An arginine on a helix of holo-[acyl-carrier-protein] synthase from Veillonella gave this site its most distinctive feature: a charged tip on a long, greasy stem, set beside strands rich in hydrophobic side chains. The binder designed against this target was an antibody Fv.

Target sequence: MKLGIDIIEIERIQKAIERNNAFIERVYTPTEVSYCKGKGKHQYESFAGLYAAKEAFLKALGTGMRYGSWQEIQIDHDELGAPYITISGVFKNIFEQAGYSDVQVSISHCQNIAMAQVILSK

Starting design: VH: EVQLVQSGAEVKKPGESLKISCKGSGYTDPNFVIGWVRQMPGKGLEWMGIILTKMNAIRYSPSFQGQVTISADKSITTAYLQWSSLKASDTAMYYCARISLKNMKDGFDLWGQGTLVTVSS VL: DIVMTQTPLSSPVTLGQPASISCRSSQSLLNAIDINFLSWLQQRPGQPPRLLIYEASKRDSGVPDRFSGSGAGTDFTLKISRVEAEDVGVYYCMQTRMTVYTFGGGTKVEIK

Predicted starting complex, target first:
Amino acid sequence: MKLGIDIIEIERIQKAIERNNAFIERVYTPTEVSYCKGKGKHQYESFAGLYAAKEAFLKALGTGMRYGSWQEIQIDHDELGAPYITISGVFKNIFEQAGYSDVQVSISHCQNIAMAQVILSK
Amino acid sequence: EVQLVQSGAEVKKPGESLKISCKGSGYTDPNFVIGWVRQMPGKGLEWMGIILTKMNAIRYSPSFQGQVTISADKSITTAYLQWSSLKASDTAMYYCARISLKNMKDGFDLWGQGTLVTVSS
Amino acid sequence: DIVMTQTPLSSPVTLGQPASISCRSSQSLLNAIDINFLSWLQQRPGQPPRLLIYEASKRDSGVPDRFSGSGAGTDFTLKISRVEAEDVGVYYCMQTRMTVYTFGGGTKVEIK
């Protein structure tokens, strides 16, 4: 079992998005962008939460971004609104070769901060 | 004002059990992330493990896996460090530390005062 | 695990003179938005650790501006511009880039 945690200021993500359109395209999938923009004035909370989740996943996996991309770590939501992670590409291969079979994620917001926690289990 | 208050110093014999505590005050979120740190006499700091209460998840550093038990009680905002059978080599100062959400730090900006554990015949 | 290497092990300093402490990590501590997951802690004699610097260069509240952090990726430095008697203690770098957190070995700052 491995775990990762990330905490990020929502404003830092908002500034990154506003300053550089390439940031969104590099980090988020089209599905994630649609989800976050659908939150209207709360969209940056959602963008920050998804970023924190991707970062927490990478911290838990321990490989950094070498050979993979952010979009290989997609955050989806079930019918109850709970987040879950769908992994593809290079990170899926690494995940499976390490013997993991399950990933759990929790995303929360407090004041102007987003926090995510990820557990990888076999 | 948020504080971490640890239980008092302990003098024990090898083979005895022990559970020390780290109680938070001023928490507004019942979920917390607490880490435990060992400092052997005259030595540096060593991470023992962390607990994430929201996911009921604990991560031990490899050298402490199976040597101690980390746990928590969210209802009283308290984390615990526990030995089932103490060894003389467990003699050390033990600190708890919390991740602060107030200042958006991944660092641990809130530390308990320490609990000295002495294990001797 | 990420190995953190501190130098020097001991730094005797004349009051009012600068001190400089180096920390190197076995892996980059930088993320995609240029956050370095490197903190500096101070432990005064008989006291618990205290956070000085987070994100490599940001001072925690109440930390005097004579303390400054710099560096990125794998190489980091803590500087004390003018050492005061209250700065005596052991300084540790700490990484939180990977979940098994690790400390450097510590640097003892003392007045000679």
């Amino acid at each position: 079992m491995k775990l990762g945690i990330d905490i990020i200021e929502i404003e830092r993500i908002q500034k990154a998005i506003e300053r550089n359109n390439a940031f969104i395209e590099r980090v988020y999938t089209p599905t994630e962008v649609s989800y976050c923009k659908g939150k209207g004035k709360h969209q940056y909370e959602s963008f920050a939460g998804l970023y924190a989740a991707k970062e927490a996943f990478l911290k838990a996996l321990g490989t950094g971004m070498r050979y993979g991309s952010w979009q290989e770590i997609q955050i989806d939501h079930d019918e109850l609104g709970a987040p879950y992670i769908t992994i593809s590409g290079v990170f899926k291969n690494i995940f499976e070769q390490a013997g993991y079979s399950d990933v759990q994620v929790s995303i929360s917001h407090c004041q102007n901060i987003a926090m995510a926690q990820v557990i990888l289990s076999k | 004002e948020v504080q971490l208050v640890q239980s008092g110093a302990e003098v024990k014999k090898p083979g005895e059990s022990l559970k020390i505590s780290c109680k938070g005050s001023g928490y507004t979120d019942p979920n917390f992330v607490i880490g435990w740190v060992r400092q052997m006499p005259g030595k540096g700091l060593e991470w023992m493990g962390i607990i994430l209460t929201k996911m009921n998840a604990i991560r031990y550093s490899p050298s402490f896996q199976g040597q101690v038990t980390i746990s928590a009680d969210k209802s009283i905002t308290t984390a615990y460090l526990q030995w089932s059978s103490l060894k003389a080599s467990d003699t050390a100062m033990y600190y708890c530390a919390r991740i602060s959400l107030k200042n958006m730090k991944d660092g641990f900006d809130l530390w308990g005062q320490g609990t000295l554990v002495t294990v001797s015949s | 695990d990420i190995v953190m290497t501190q130098t020097p092990l001991s730094s005797p300093v004349t009051l009012g003179q600068p001190a400089s402490i180096s920390c190197r990590s076995s892996q980059s501590l930088l993320n995609a938005i240029d956050i370095n997951f490197l903190s500096w802690l101070q432990q005064r004699p008989g006291q618990p650790p205290r956070l000085l610097i987070y994100e490599a260069s940001k001072r925690d509240s109440g930390v005097p501006d004579r303390f400054s952090g710099s560096g990125a990726g794998t190489d980091f430095t803590l500087k004390i511009s003018r050492v005061e008697a209250e700065d005596v203690g052991v300084y540790y770098c700490m990484q939180t880039r990977m979940t098994v957190y690790t400390f450097g070995g510590g640097t003892k700052v003392e007045i000679k």

The structures described here were predicted, and the effect of each mutation was deduced from a computed assessment of the interface, not measured. Binder residues carry H: or L: for the heavy or light chain, while target residues, such as that arginine, R12, have no prefix. Numbering runs sequentially along each chain and follows no antibody scheme.

## Candidate 1: L:T99Y

The starting design served as the first lead. In its CDR-L3, L:T99 rested against target residue L3 and hydrogen-bonded to that leucine's backbone. With tyrosine in its place, the candidate ranked worse. No reliable pose emerged, so the reason was uncertain, but a large ring probably could not fit where the short threonine had approached the backbone.

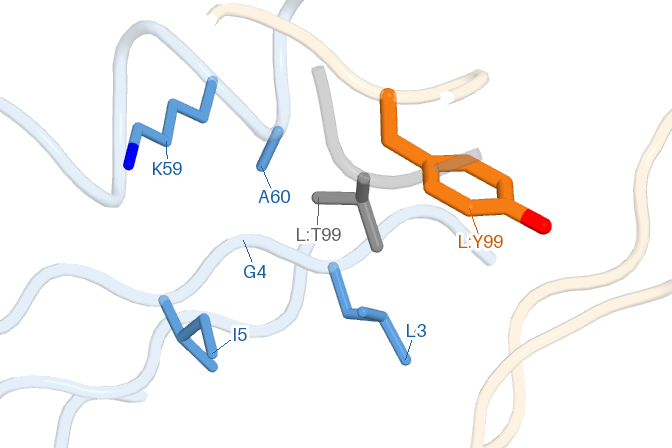
L:T99Y is shown with the old side chain in gray, the new one in orange, and target residues L3, G4, I5, K59 and A60 in blue. Here and below, any dashes link polar atoms that lie close in one sampled model; only those that persist from model to model count as bonds in the text.

## Candidate 2: L:T96V

L:T96, also in CDR-L3, only grazed K59. Swapping its hydroxyl for a methyl left the ranking about the same, and the mutation was not kept. Valine grazed K59 too, but the pose shifted: H:K54 and H:M55 met M115, H:M55 traded I119 for A116, and H:L52 left target residues L3 and Q117. These gains and losses may have cancelled out.

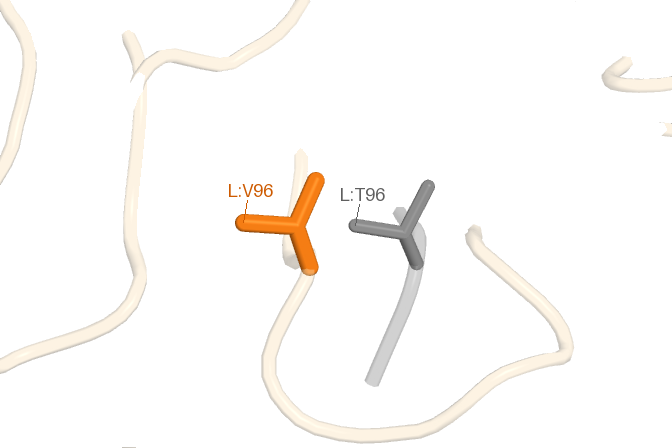
L:T96V is shown with no target residue near enough to be drawn.

## Candidate 3: H:M55L

In CDR-H2, H:M55 lay across Q104, V105, S106, Q117 and I119. The leucine variant was predicted to bind more weakly than the current lead, and it could not be placed on the target with confidence. Since both side chains are hydrophobic, shape was the likelier cause: a flexible, unbranched methionine can follow a surface that a shorter, forked leucine cannot.

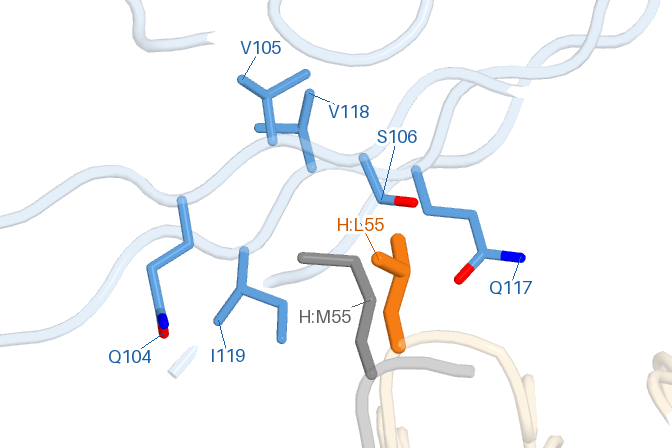
H:M55L is overlaid on the earlier design's pose, beside Q104, V105, S106, Q117, V118 and I119.

## Candidate 4: H:I58W

Tryptophan replaced H:I58, a CDR-H2 residue that brushed M1 and L3 at the target's N-terminus. Predicted binding was essentially unchanged, and the current lead stayed. The much larger ring made the same glancing contacts, which suggested that this position did not direct its bulk into the interface.

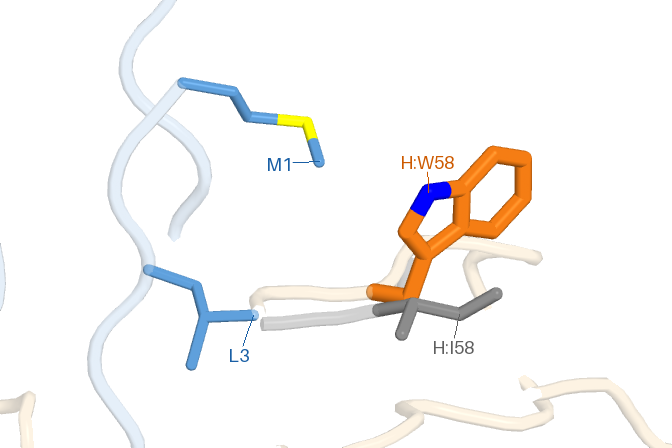
H:I58W appears with target residues M1 and L3.

## Candidate 5: H:K54A

H:K54 in CDR-H2, which skimmed S106, S108 and Q117, was cut back to alanine. This candidate ranked better and became the current lead.

The pose shifted, and H:A54 settled against M115. H:M55 gained M115 and A116 while losing I119, H:A57 reached Q117, and H:L52 let go of target residues L3 and Q117. Candidate 2 had moved similarly without benefit, so the shift alone seemed insufficient. More plausibly, alanine suited the hydrophobic M115 better than a long lysine, whose charge is costly to withdraw from water.

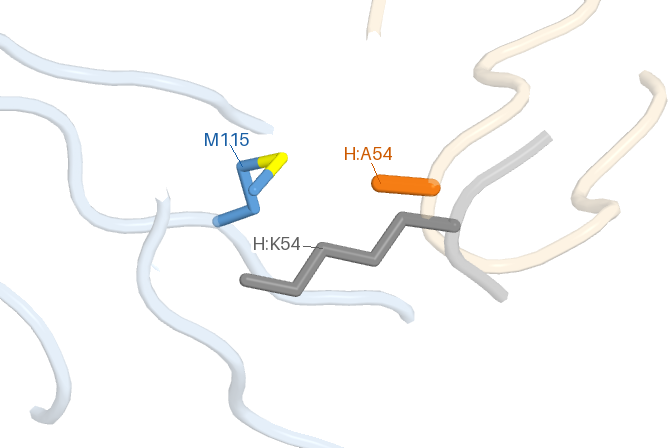
H:K54A is shown beside M115, with the old binder overlaid on the new pose.

## Candidate 6: L:I33V

L:I33 in CDR-L1 nestled among I8, R12, I13 and F23. Shortening it to valine made no appreciable difference to the ranking, so isoleucine was retained. Valine stayed in close contact with F23 alone. Apparently a branched hydrophobic group that still reached this ring was enough.

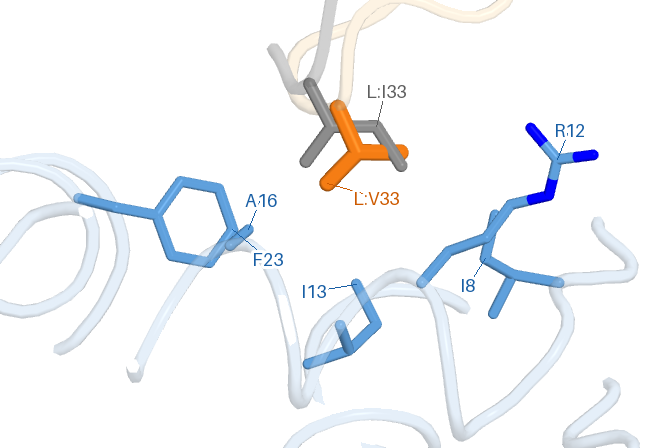
L:I33V is drawn among I8, R12, I13, A16 and F23.

## Candidate 7: L:N31T

In the same loop, L:N31 formed a hydrogen bond to Y51. Mutating it to threonine gave weaker predicted binding. Threonine made only marginal contact with Y51 and the target's E55, and farther away H:L101 lost I113 and L:M98 lost G62. Its hydroxyl sits nearer the backbone than asparagine's amide does, and it may have lacked the reach or geometry to substitute.

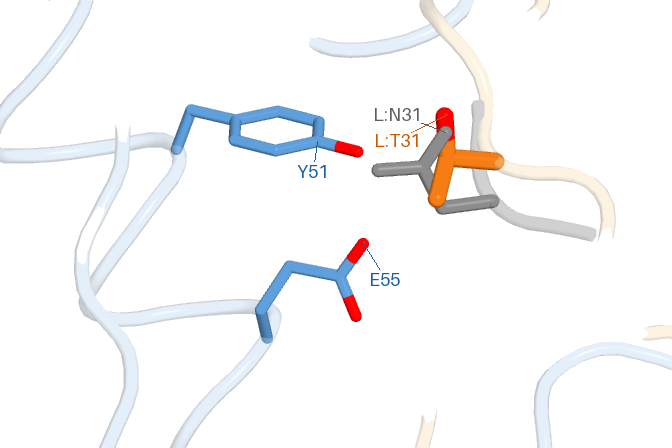
L:N31T is shown near target residues Y51 and E55.

## Candidate 8: L:I35T

L:I35, another CDR-L1 residue, leaned on R12 and was changed to threonine. The result ranked worse than the current lead, even though threonine formed a hydrogen bond to R12. That bond probably added little, since water offers an exposed arginine similar ones, while the nonpolar packing it replaced was harder to make up.

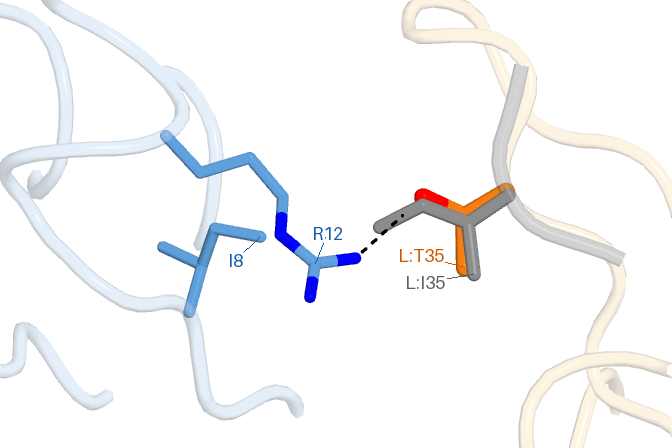
L:I35T appears alongside I8 and R12.

## Candidate 9: H:M104L

In CDR-H3, H:M104 contacted the strand residues I7, E9 and I113. With leucine there, the design was predicted to bind more tightly, and the mutation joined H:K54A in the current lead.

Leucine kept those partners and added I8, while nearby H:L101 gained contact with I7. Its compact shape probably fitted this patch more snugly, with less flexibility to surrender on binding. The same exchange had been unfavorable at H:M55, a reminder that a conservative mutation depends on its surroundings.

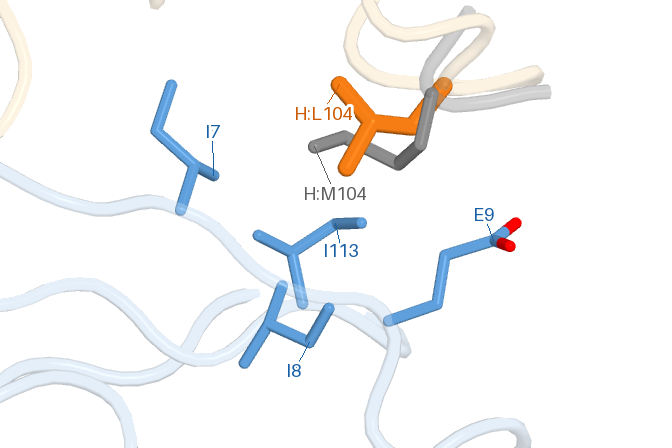
H:M104L is shown with I7, I8, E9 and I113.

## Candidate 10: H:M55I

By now H:M55 spanned S106, I107, M115, A116 and Q117, with a backbone hydrogen bond to Q117. Isoleucine at this position ranked worse.

It held on to M115, A116 and Q117 and picked up S108, but lost S106, I107 and the hydrogen bond. Changes elsewhere were mixed: among them, H:L52 moved from M115 to I5, H:L101 lost I7, and CDR-L3 gained hydrogen bonds to K59 and I5. No single contact could be blamed, but the leucine and isoleucine results together suggested a preference for methionine's long, unbranched chain.

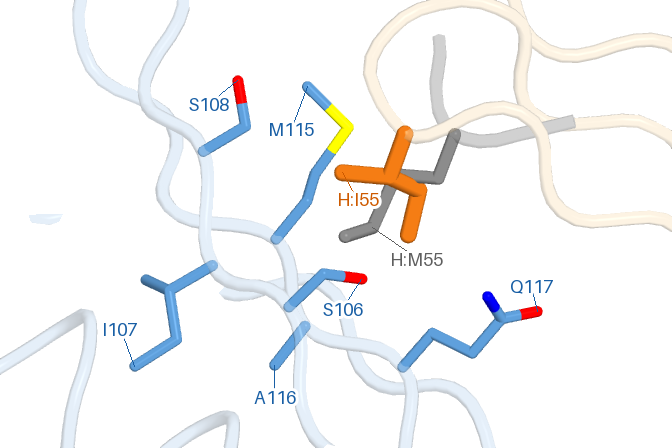
H:M55I is drawn against S106, I107, S108, M115, A116 and Q117.

## Candidate 11: L:E55Y

L:E55 in CDR-L2 formed a salt bridge with R12 and was replaced by tyrosine. This candidate ranked far worse, and the prediction offered no trustworthy pose. The likely cause was loss of the negative charge, which would also have left the positive L:K58 near R12 without that counterweight. The ring's bulk may have contributed as well.

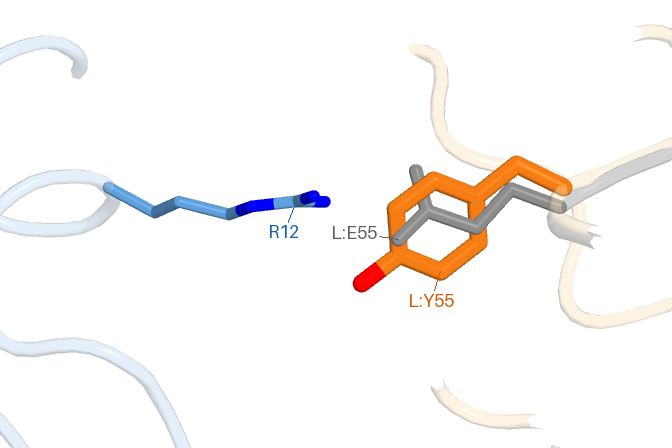
H and L chain variant L:E55Y is overlaid on the earlier design's pose, next to R12.

## Candidate 12: H:A57S

H:A57 in CDR-H2 sat against I5, and mutation to serine gave it a hydroxyl. The candidate came out about level with the current lead and was not carried forward. Serine preserved the I5 contact and added a hydrogen bond to Q117, which perhaps only repaid the cost of stripping water from the two polar groups.

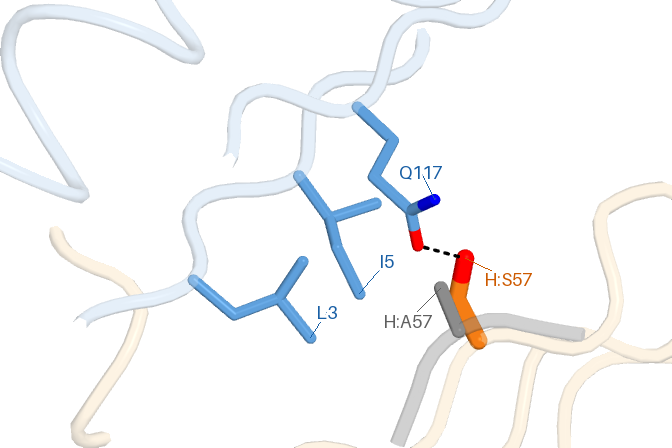
H:A57S appears with target residues L3, I5 and Q117.

## Candidate 13: L:I33A

L:I33, which at this stage touched I8, R12, I13, A16 and F23, was trimmed to alanine. Predicted binding weakened. The remaining methyl group merely skirted I13, A16, R19, F23 and Y51. Valine had still reached F23 and been tolerated, so alanine seemed to fall below the size needed to fill this hydrophobic hollow.

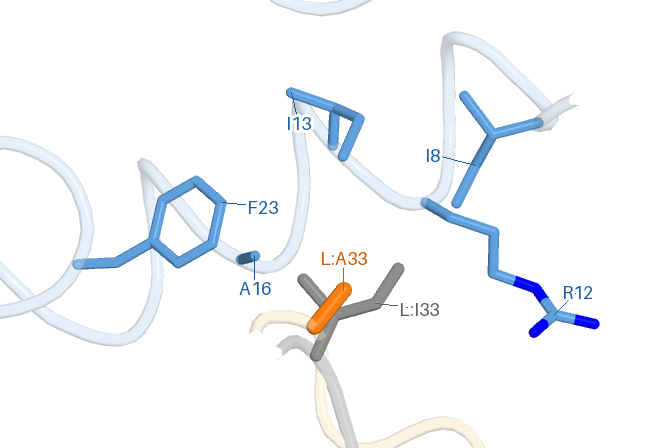
L:I33A is shown among I8, R12, I13, A16 and F23.

## Candidate 14: L:N31S

In the current lead, L:N31 no longer showed its hydrogen bond and lay only at the fringe of Y51 and the target's E55. The serine variant ranked worse.

Serine brushed Y51, while L:I33 lost I13 and A16, H:L101 lost I7, and H:L52 gained I5. The direct contacts explained little. Because threonine and serine both disturbed packing elsewhere, asparagine may have helped to shape and seat CDR-L1, whether or not it bonded to Y51.

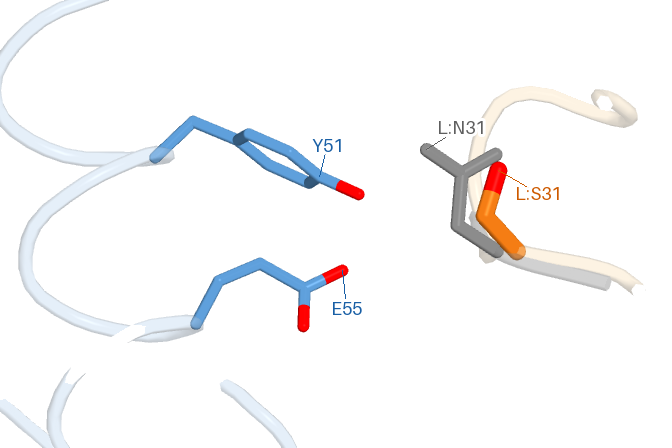
L:N31S is drawn beside target residues Y51 and E55.

## Candidate 15: H:D106Y

H:D106 in CDR-H3 had formed a salt bridge with K59 in the starting design, but in the current lead it only grazed R12. Changed to tyrosine, it gave a candidate that was predicted to bind more tightly and took over as the current lead.

Tyrosine lay against I8 and hydrogen-bonded to both the backbone and the side chain of E9. Elsewhere, H:R59 lost a hydrogen bond to the backbone of target residue L3. The gain probably came from trading an underused charge for a ring that could pack and a hydroxyl that could reach polar partners.

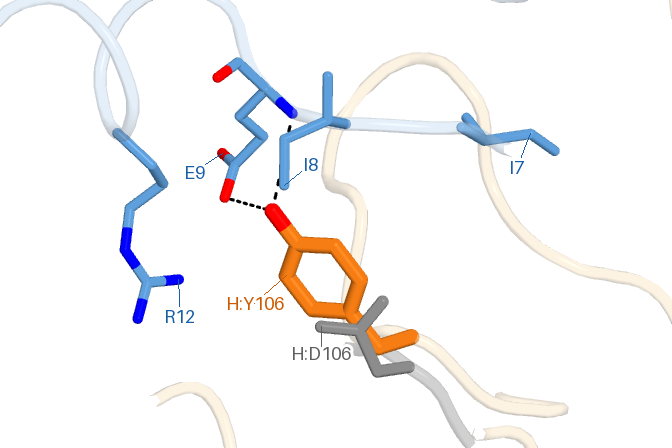
H:D106Y is shown with I7, I8, E9 and R12.

## The resulting design

The best design overall carried H:K54A, H:M104L and H:D106Y. It ranked far better than the start, and its interface was predicted with confidence.

Final design: VH: EVQLVQSGAEVKKPGESLKISCKGSGYTDPNFVIGWVRQMPGKGLEWMGIILTAMNAIRYSPSFQGQVTISADKSITTAYLQWSSLKASDTAMYYCARISLKNLKYGFDLWGQGTLVTVSS VL: DIVMTQTPLSSPVTLGQPASISCRSSQSLLNAIDINFLSWLQQRPGQPPRLLIYEASKRDSGVPDRFSGSGAGTDFTLKISRVEAEDVGVYYCMQTRMTVYTFGGGTKVEIK

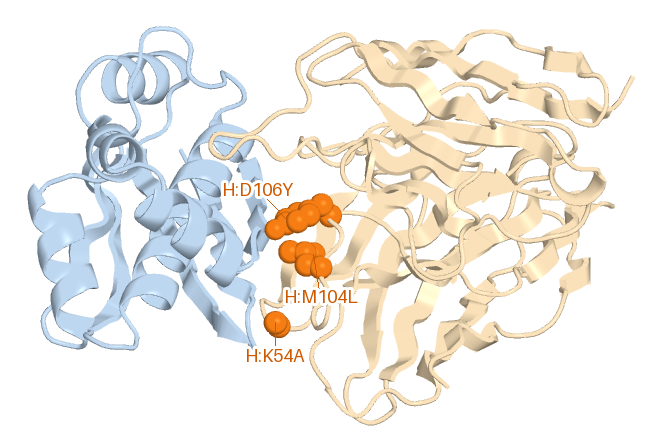
The whole final complex is shown with the target in pale blue, the binder in pale orange, and side chains that differ from the start as orange spheres.

Along the target's strands, the predictions favored hydrophobic heavy-chain residues matched to the local shape. These were a small alanine at H:54 against M115, an unbranched methionine at H:55 stretching from S106 to Q117, and leucine at H:104 over I7, I8, E9 and I113. Tyrosine at H:106 combined packing on I8 with hydrogen bonds to E9. H:L52 and H:L101 also covered I7, though neither was varied.

On the helical side, the predictions favored meeting R12 in two ways, with glutamate at L:55 for its charge and isoleucine at L:35 for packing. They also preferred a hydrophobic residue at least as large as valine at L:33, facing F23, and asparagine at L:31. L:A32 against Y51 and W70, and the salt bridge from L:R97 to the target's E55, rounded out the modelled interface but went untested.

The changes to avoid, by these predictions, were removing the acid beside R12, branching at H:55, shrinking L:33 to alanine, putting threonine or serine at L:31, and placing a bulky ring at L:99. An added hydrogen bond was no guarantee of improvement: it made no clear difference at H:57, and at L:35 it did not make up for lost packing.